Side-chain replacements in an antibody Fv against a CPCC domain protein

The target is the cysteine-rich CPCC domain-containing protein of Oerskovia douganii: MTVGSARPENFPCPCCGYLVFESRPGSQSICPVCFWEDDEMQLRWPLLAGCSNKVSLVEAQANYQLLGASEERFLTKVRIAEKCESRSPGWRVIDLSRDIFEATLESWRPWPKDRVVLYWWTPQFWNLHPRLD

The starting Fv, with VH and VL each numbered sequentially, is: VH: QVQLQQSGPELVRPGVSVKISCKGSGHSSRRQISHWVRQSHVKSLEWIGVIRLDDGETNYNQRFKGKATMTVDKSSSTAYLELARLTSEDSAIYYCSRYDVEDDKLVEYWGQGTTLTVSS VL: DIMLTQSPLSLPVSLGDQASISCRSSQGLLYINLSSFFEWYLQKPGQSPKLLIYKVSKLSSGVPDRFSGSGSGTDFILKISRVEAEDLGVYYCFQAYKNRITFGGGTKLEIK

The predicted pose of the binder on its target:
């Protein structure tokens, strides 16, 4: 990856913030650090449970902060992040008092063409201006 | 079996600092999160904070900011709690803990506790 | 901070009695999936606290099924269907809503 192209970067796990995924949101890869499965439905609707992950993203984040894994049953499967696995710059857990998410699955708003805009902690987050976006 | 071994009791004068250790072994050495809690006669259980063993990231109870400093030694699975400018109000038993899973159910390992006595 | 108020402060029982311990939070533990951060601990004399119940109602490993937990919002209850001598000690509730962890003040379960 040395000639004229954007260097491929790993993408963050939204549960733990570490750059562990090789693809944009929706890969269904499992994060080795927290055991969150990359489900774009649960990224777009962080209170949605019972999709690829039994728990919602908000619940998984709280589990990770408290226990060290997205769910307690995965505590024996996760590992500490490796030195080469950095955290996405500015990553933080969702704060429902300040971060704006769509209320229902029946939103008329189409999926974004680039799903990285679903990352709530980044300046590219598509809901920074919820009444204009 | 002992999973979290804490350093021994401390008897100190007001104004000094102490550093308490909590070393994980066995299953607990692979857990990524250490919690710190203290217990006194007056206030009972108080959460001090949590530290991530992988990168040393911390989340402190606001009441302990400036009082407590948590650090880790990742290679030895050891978490440290340093307490500064001690007063008699800091006299308590200090515990570390880490969550784990046994038989698909949550369990929490606790250190044996470190008694800190601050007397003039 | 979210304050947890336990009642009663002391609960004298005879062995075999049913026991019920209450914990009330100073604000609602909103978002139902976040109530999974409500726990109960038992501390026996001279010992570290031990996790009994997590996620409001799930039993920790090795905890007998005579223990049960329930509740939502502001009101949470621990029940023991038949108290045994090994159940004596101080019970604490715990919450971790929005990563702000607090404990209740404790309820001592003791023999009449």
């Amino acid at each position: 990856m040395t000639v004229g192209s954007a260097r491929p970067e790993n993408f963050p796990c939204p549960c733990c913030g570490y750059l562990v995924f090789e693809s944009r949101p929706g890969s269904q890869s499992i994060c080795p650090v927290c055991f969150w499965e990359d489900d774009e439905m649960q990224l777009r609707w962080p209170l949605l449970a019972g999709c690829s992950n039994k728990v919602s993203l908000v619940e998984a984040q709280a589990n990770y902060q408290l226990l060290g894994a997205s769910e307690e049953r995965f505590l024996t499967k996760v590992r500490i992040a490796e030195k080469c696995e950095s955290r996405s710059p500015g990553w933080r857990v969702i704060d429902l008092s300040r971060d704006i998410f769509e209320a229902t699955l029946e939103s008329w708003r189409p999926w974004p063409k680039d799903r990285v805009v679903l990352y709530w902690w980044t300046p590219q987050f598509w809901n920074l201006h919820p009444r204009l976006d | 079996q002992v999973q979290l071994q804490q350093s021994g009791p401390e008897l100190v004068r007001p104004g000094v600092s102490v550093k308490i250790s909590c070393k994980g072994s066995g299953h607990s050495s692979r857990r990524q999160i250490s919690h710190w809690v203290r217990q006194s006669h007056v206030k009972s259980l108080e959460w001090i904070g949590v530290i991530r063993l992988d990168d040393g990231e911390t989340n402190y109870n606001q009441r302990f900011k400036g009082k407590a400093t948590m650090t880790v030694d990742k290679s030895s699975s050891t978490a440290y709690l340093e307490l500064a400018r001690l007063t008699s109000e800091d006299s308590a038993i200090y515990y570390c803990s880490r969550y784990d899973v046994e038989d698909d159910k949550l369990v929490e390992y606790w250190g044996q506790g470190t008694t800190l006595t601050v007397s003039s | 901070d979210i304050m947890l108020t336990q009642s009663p402060l002391s609960l004298p029982v005879s062995l075999g009695d049913q026991a019920s311990i209450s914990c009330r939070s100073s604000q609602g533990l909103l978002y139902i999936n976040l109530s999974s951060f409500f726990e109960w601990y038992l501390q026996k004399p001279g010992q570290s606290p031990k996790l009994l119940i997590y996620k409001v109602s799930k039993l920790s490993s090795g905890v007998p099924d005579r223990f049960s937990g329930s509740g939502s919002g502001t009101d949470f209850i621990l029940k023991i269907s038949r108290v045994e001598a090994e159940d004596l000690g101080v019970y604490y509730c715990f919450q971790a809503y929005k990563n702000r962890i607090t404990f209740g003040g404790g309820t001592k379960l003791e023999i009449k």

Every structure and effect here is computed rather than measured, and comes from comparing predicted interfaces.

Trial 1. Problem: VH R52 rests against target Y64, with its positive charge near that of target R87. What follows from replacing R with F at position 52? Solution: The variant underperforms the starting design by far in silico, and the replacement is dropped. No reliable binding mode emerges. An uncharged ring might be expected to suit Y64 and relieve the repulsion, so the original contacts do not explain the loss.

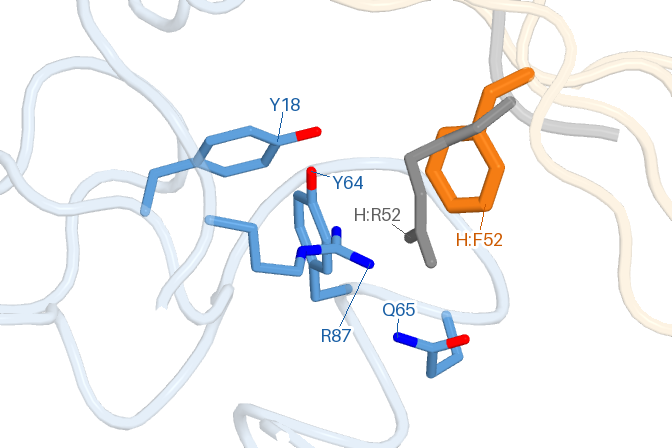
R to F at VH position 52 near target Y18, Y64, Q65 and R87, with the old side chain gray, the new one orange and the target's residues blue. These views use one predicted model apiece and draw its polar contacts as dashes; some don't hold up in repeat predictions, and the text doesn't count them.

Trial 2. Problem: VH V101, in CDR-H3, lies against target E72 and L75. How does V to I at position 101 fare? Solution: In silico it heavily underperforms the starting design, which is kept. The complex can no longer be modelled with confidence. Isoleucine is only one methylene larger, which suggests little spare room against this helix.

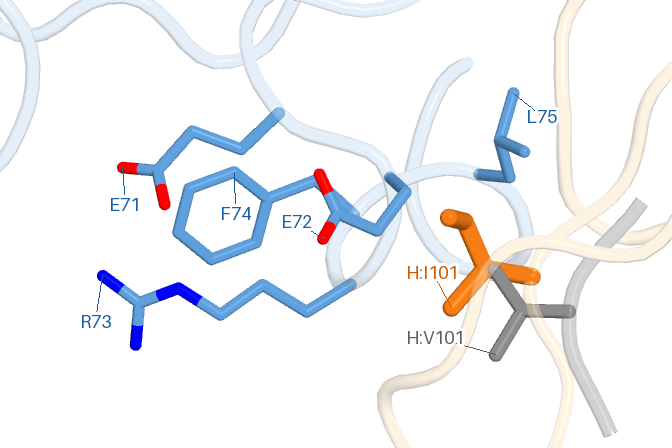
V to I at VH position 101, with the variant laid onto the earlier pose beside target E71 to L75.

Trial 3. Problem: VH D100 only grazes target L75 and T76. What does D to T at position 100 do? Solution: This variant outperforms the start in silico and becomes the best design so far. T100 grazes the same residues, so no new contact accounts for the gain. A small, neutral, polar side chain may be easier to shield from water here than a carboxylate.

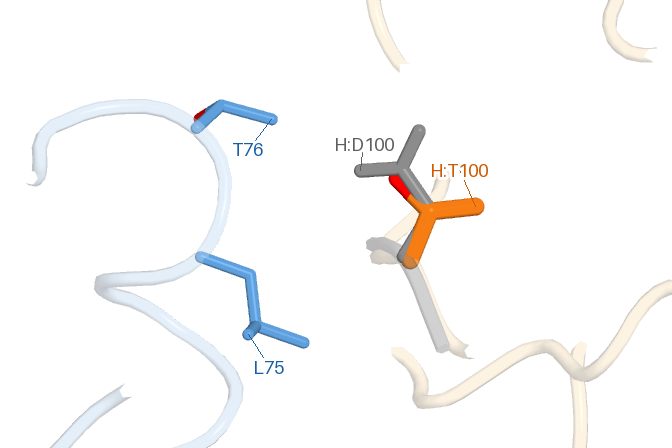
D to T at VH position 100, beside target L75 and T76.

Trial 4. Problem: VL I32 brushes target L47 and L96, and VL E39 brushes target L66. What happens with I to V at position 32 and E to K at position 39? Solution: Together they underperform the best design so far by a wide margin in silico, and neither is kept. The Fv finds no dependable placement. The charge reversal might disturb the antibody's own loops, but such light contacts explain little, and neither replacement can be singled out.

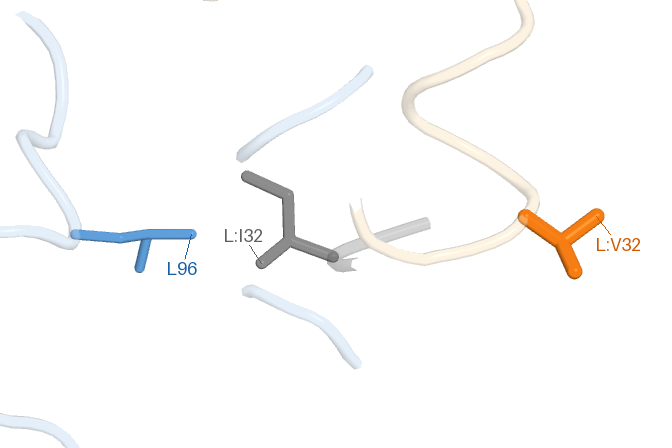
I to V at VL position 32, with the variant laid onto the earlier pose near target L96.

Trial 5. Problem: In the design carrying VH T100, VH R52 both leans on target Y64 and hydrogen-bonds to it. What does R to F at position 52 do in this setting? Solution: It about matches the best design so far in silico and is not adopted. F52 still lies against Y64, and VH R31 picks up a hydrogen bond to that tyrosine, perhaps making up for the lost one. The contrast with trial 1 suggests that this replacement's effect depends on the surrounding design.

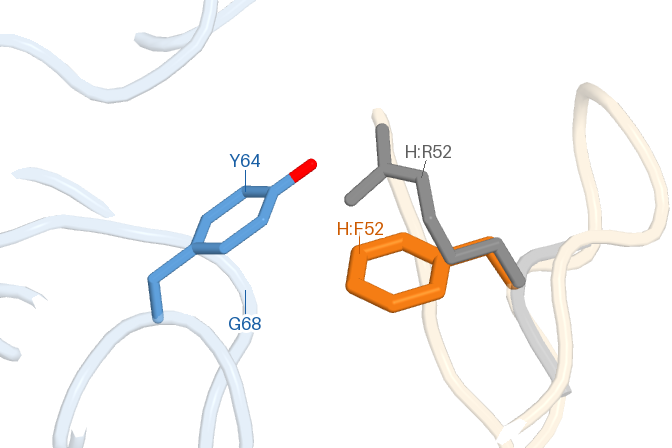
R to F at VH position 52, with target Y64 and G68.

Trial 6. Problem: VH R52 holds its bond and contact with target Y64, while the framework residue VL Y54 sits against target E72. How do R to D at VH position 52 and Y to R at VL position 54 fare together? Solution: The pair severely underperforms in silico and is discarded. No credible complex is predicted, although the new charges look complementary to target R87 and E72. Side-chain shape may matter more than charge pairing at one or both sites.

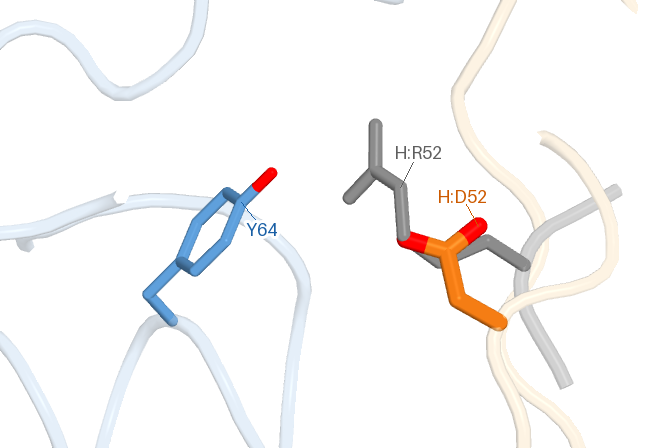
R to D at VH position 52, next to target Y64.

Trial 7. Problem: VH E57 forms a salt bridge with target R87, and VL Y54 contacts target E72. What comes of E to Q at VH position 57 with Y to I at VL position 54? Solution: In silico, the variant greatly underperforms the best design so far, so both are left behind. Its position on the target is uncertain. Losing the charge, the aromatic ring or both could be responsible.

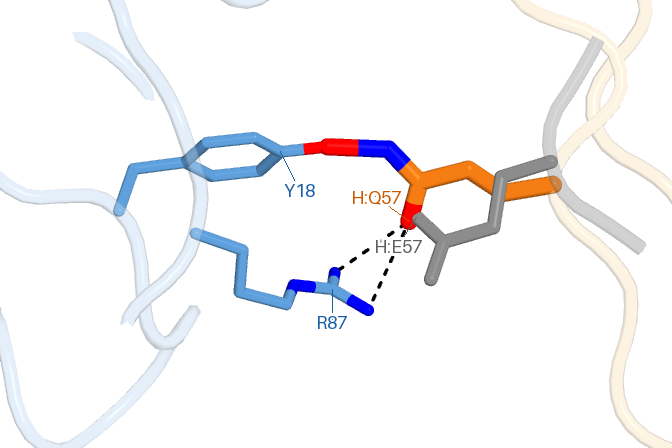
E to Q at VH position 57, with target Y18 and R87.

Trial 8. Problem: VH I33 nestles against target L67, while VL Y31 has no lasting target contact in the best design so far. What is the effect of I to V at VH position 33 and Y to H at VL position 31? Solution: The combination outperforms that design in silico, and both replacements are carried forward. V33 keeps the L67 contact, and H31 still makes no consistent one. Elsewhere, VH K74 gains a hydrogen bond to the backbone of target A81, and VL N99 leaves target Q65. The smaller valine may let the Fv settle differently, but the credit belongs to the pair.

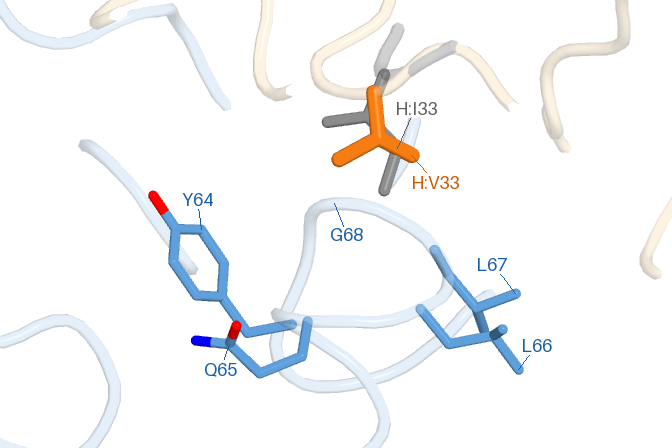
I to V at VH position 33, facing target Y64 to G68.

Trial 9. Problem: VH R31 now only skims target I80, and VH D104 skims target R73. What about R to K at position 31 and D to T at position 104? Solution: This pair underperforms in silico and is set aside. K31 hydrogen-bonds to the backbone of target V78 and lies against target R79, while T104 has no stable contact. The VH K74 bond to target A81 disappears, as does a salt bridge from VL K58 to target E72. These losses may outweigh the gains, though which replacement causes them is unknown.

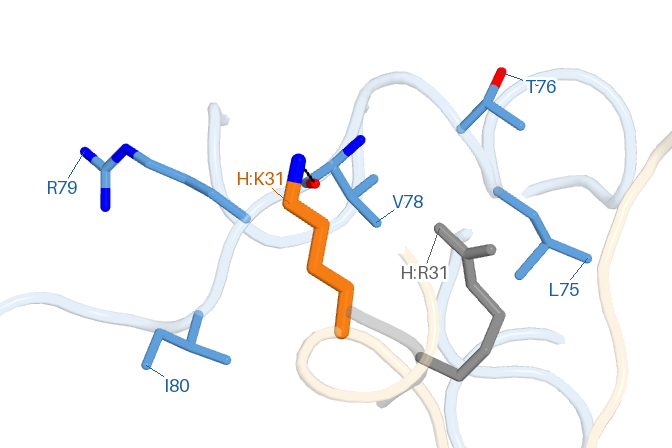
R to K at VH position 31, near target L75, T76, V78, R79 and I80.

Trial 10. Problem: VH D54, in CDR-H2, sits against target I80. How does D to S at position 54 compare? Solution: Serine outperforms aspartate in silico, giving a new best design so far. S54 keeps the I80 contact, and VH R30 joins it. VH R31 now rests on target T76 and hydrogen-bonds to its backbone. In exchange, VH K74 lets go of target I80 and A81, and VL K58 loses its bridge to target E72. A small neutral group probably suits the nonpolar I80 better than a charge does.

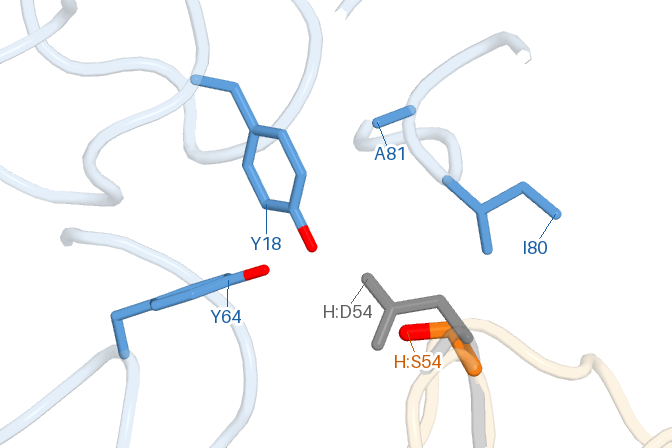
D to S at VH position 54, with target Y18, Y64, I80 and A81.

Trial 11. Problem: VH T100 makes only glancing contact with target L75 and T76. What does T to I at position 100 bring? Solution: The variant sharply underperforms in silico, and threonine stays. No trustworthy pose is found. Alongside trial 3, this suggests that removing the charge is not the whole story: small size or a hydroxyl may also matter, possibly for the shape of CDR-H3.

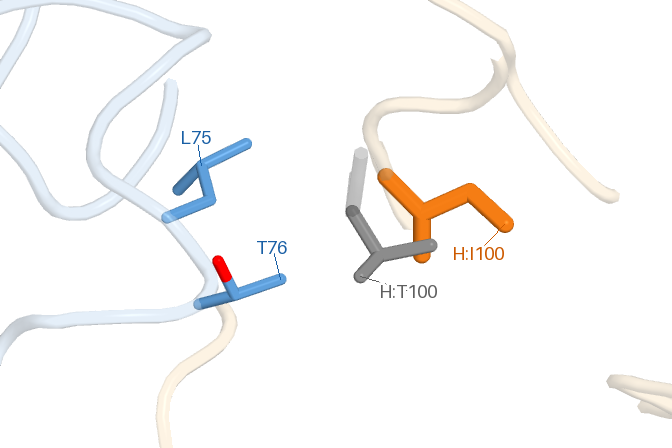
T to I at VH position 100, beside target L75 and T76.

Trial 12. Problem: VH R31 hydrogen-bonds to the backbone of target L75 and T76 and lies along target T76 and V78. What follows from R to F at position 31? Solution: In silico the variant is about level with the best design so far, which is retained. F31 makes no persistent contact, but VH Q32 takes up a bond to the L75 backbone and meets target G68 and V78. VH R30 loses target I80, and VH D55 loses its salt bridge with target R87. The neighbouring glutamine seems to cover for the arginine.

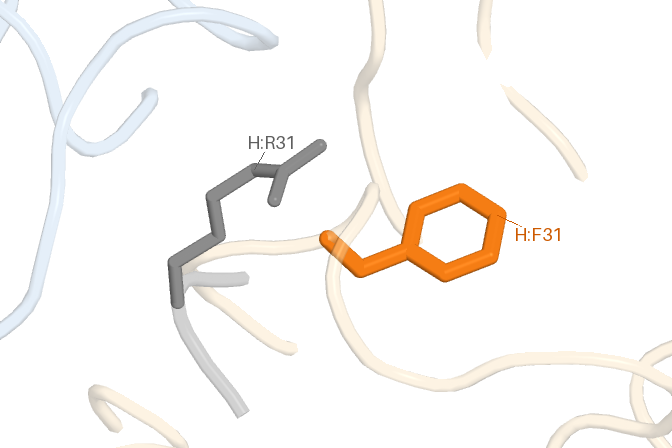
R to F at VH position 31, with the old binder laid onto the new pose and no target residue close enough to draw.

Trial 13. Problem: VH R52 lies against target Y64 near the like charge of target R87, and VH N59 just reaches target Q65. How do R to Y at position 52 and N to K at position 59 perform? Solution: They underperform drastically in silico, and both are dropped. The prediction settles on no convincing complex. Since a ring at position 52 was tolerated once and once not, either the tyrosine or the added positive charge could be the cause.

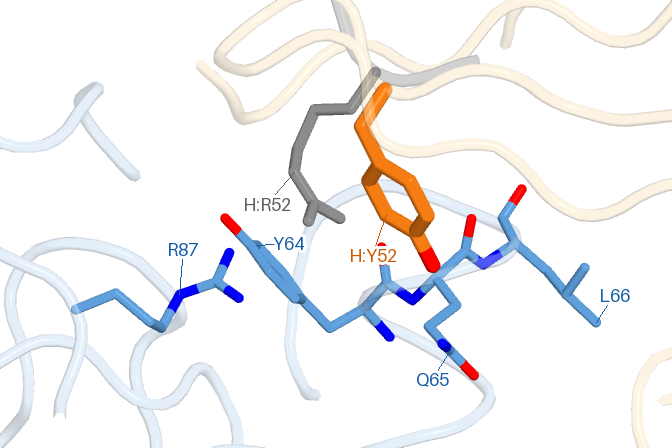
R to Y at VH position 52, with the variant laid onto the earlier pose near target Y64, Q65, L66 and R87.

Trial 14. Problem: VH E57 still forms its salt bridge with target R87. What does E to Q at position 57 do alone? Solution: It underperforms the best design so far by a large margin in silico, so glutamate remains. Q57 still hydrogen-bonds to R87, VH R52 gains a bond to target Y64, and VH R30 loses target I80. Glutamine has nearly the same shape, so the negative charge is probably what counts. Its loss could also be enough to explain trial 7.

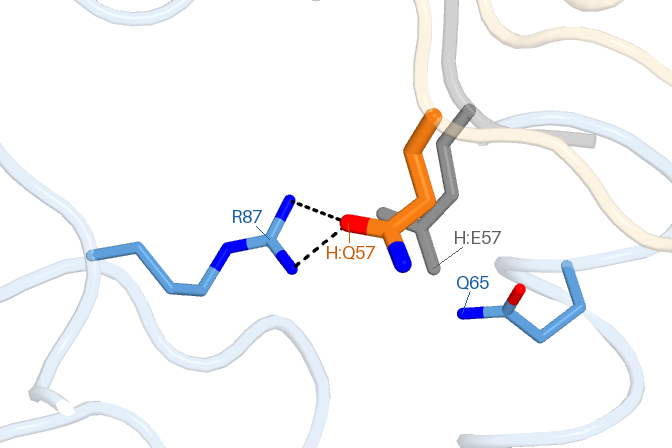
E to Q at VH position 57, with target Q65 and R87.

The best design overall comes from trial 10 and far outperforms the start in silico, with a confidently predicted interface. It carries I to V at VH position 33, D to S at VH position 54, D to T at VH position 100 and Y to H at VL position 31.

Its sequence is: VH: QVQLQQSGPELVRPGVSVKISCKGSGHSSRRQVSHWVRQSHVKSLEWIGVIRLSDGETNYNQRFKGKATMTVDKSSSTAYLELARLTSEDSAIYYCSRYTVEDDKLVEYWGQGTTLTVSS VL: DIMLTQSPLSLPVSLGDQASISCRSSQGLLHINLSSFFEWYLQKPGQSPKLLIYKVSKLSSGVPDRFSGSGSGTDFILKISRVEAEDLGVYYCFQAYKNRITFGGGTKLEIK

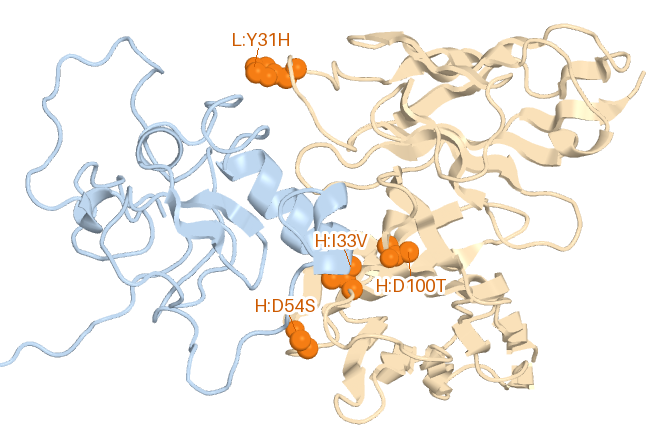
The whole final complex, with the target pale blue, the binder pale orange and the side chains that differ from the start as orange spheres.

What does this target want from a binder? The predictions favor largely nonpolar cover for its helical leucines: VH V33, Y99 and L106 on L67, VH V101 on L75, and VL I101 and VH H35 on L66, whose backbone also bonds to H35. Around this patch they favor matched charges. Target R87 pairs with VH E57 and with VH D55, which also bonds to target Y18, while target E72 pairs with VL K55 beside the ring of VL Y54. VH R52 covers target Y64, and VH R31 bonds to the backbone of target L75 and T76, although phenylalanine can be tolerated at either position, depending on the design.

The clearest predicted gains come from exchanging aspartate for a small hydroxyl side chain, at VH 54 beside target I80 and at VH 100 near target L75 and T76. The predictions argue against isoleucine at VH 100 or 101 and against neutralizing VH E57. They also counsel caution at VH 52 and VL 54, where no variant improves the design, though VL 54 is changed only in combination.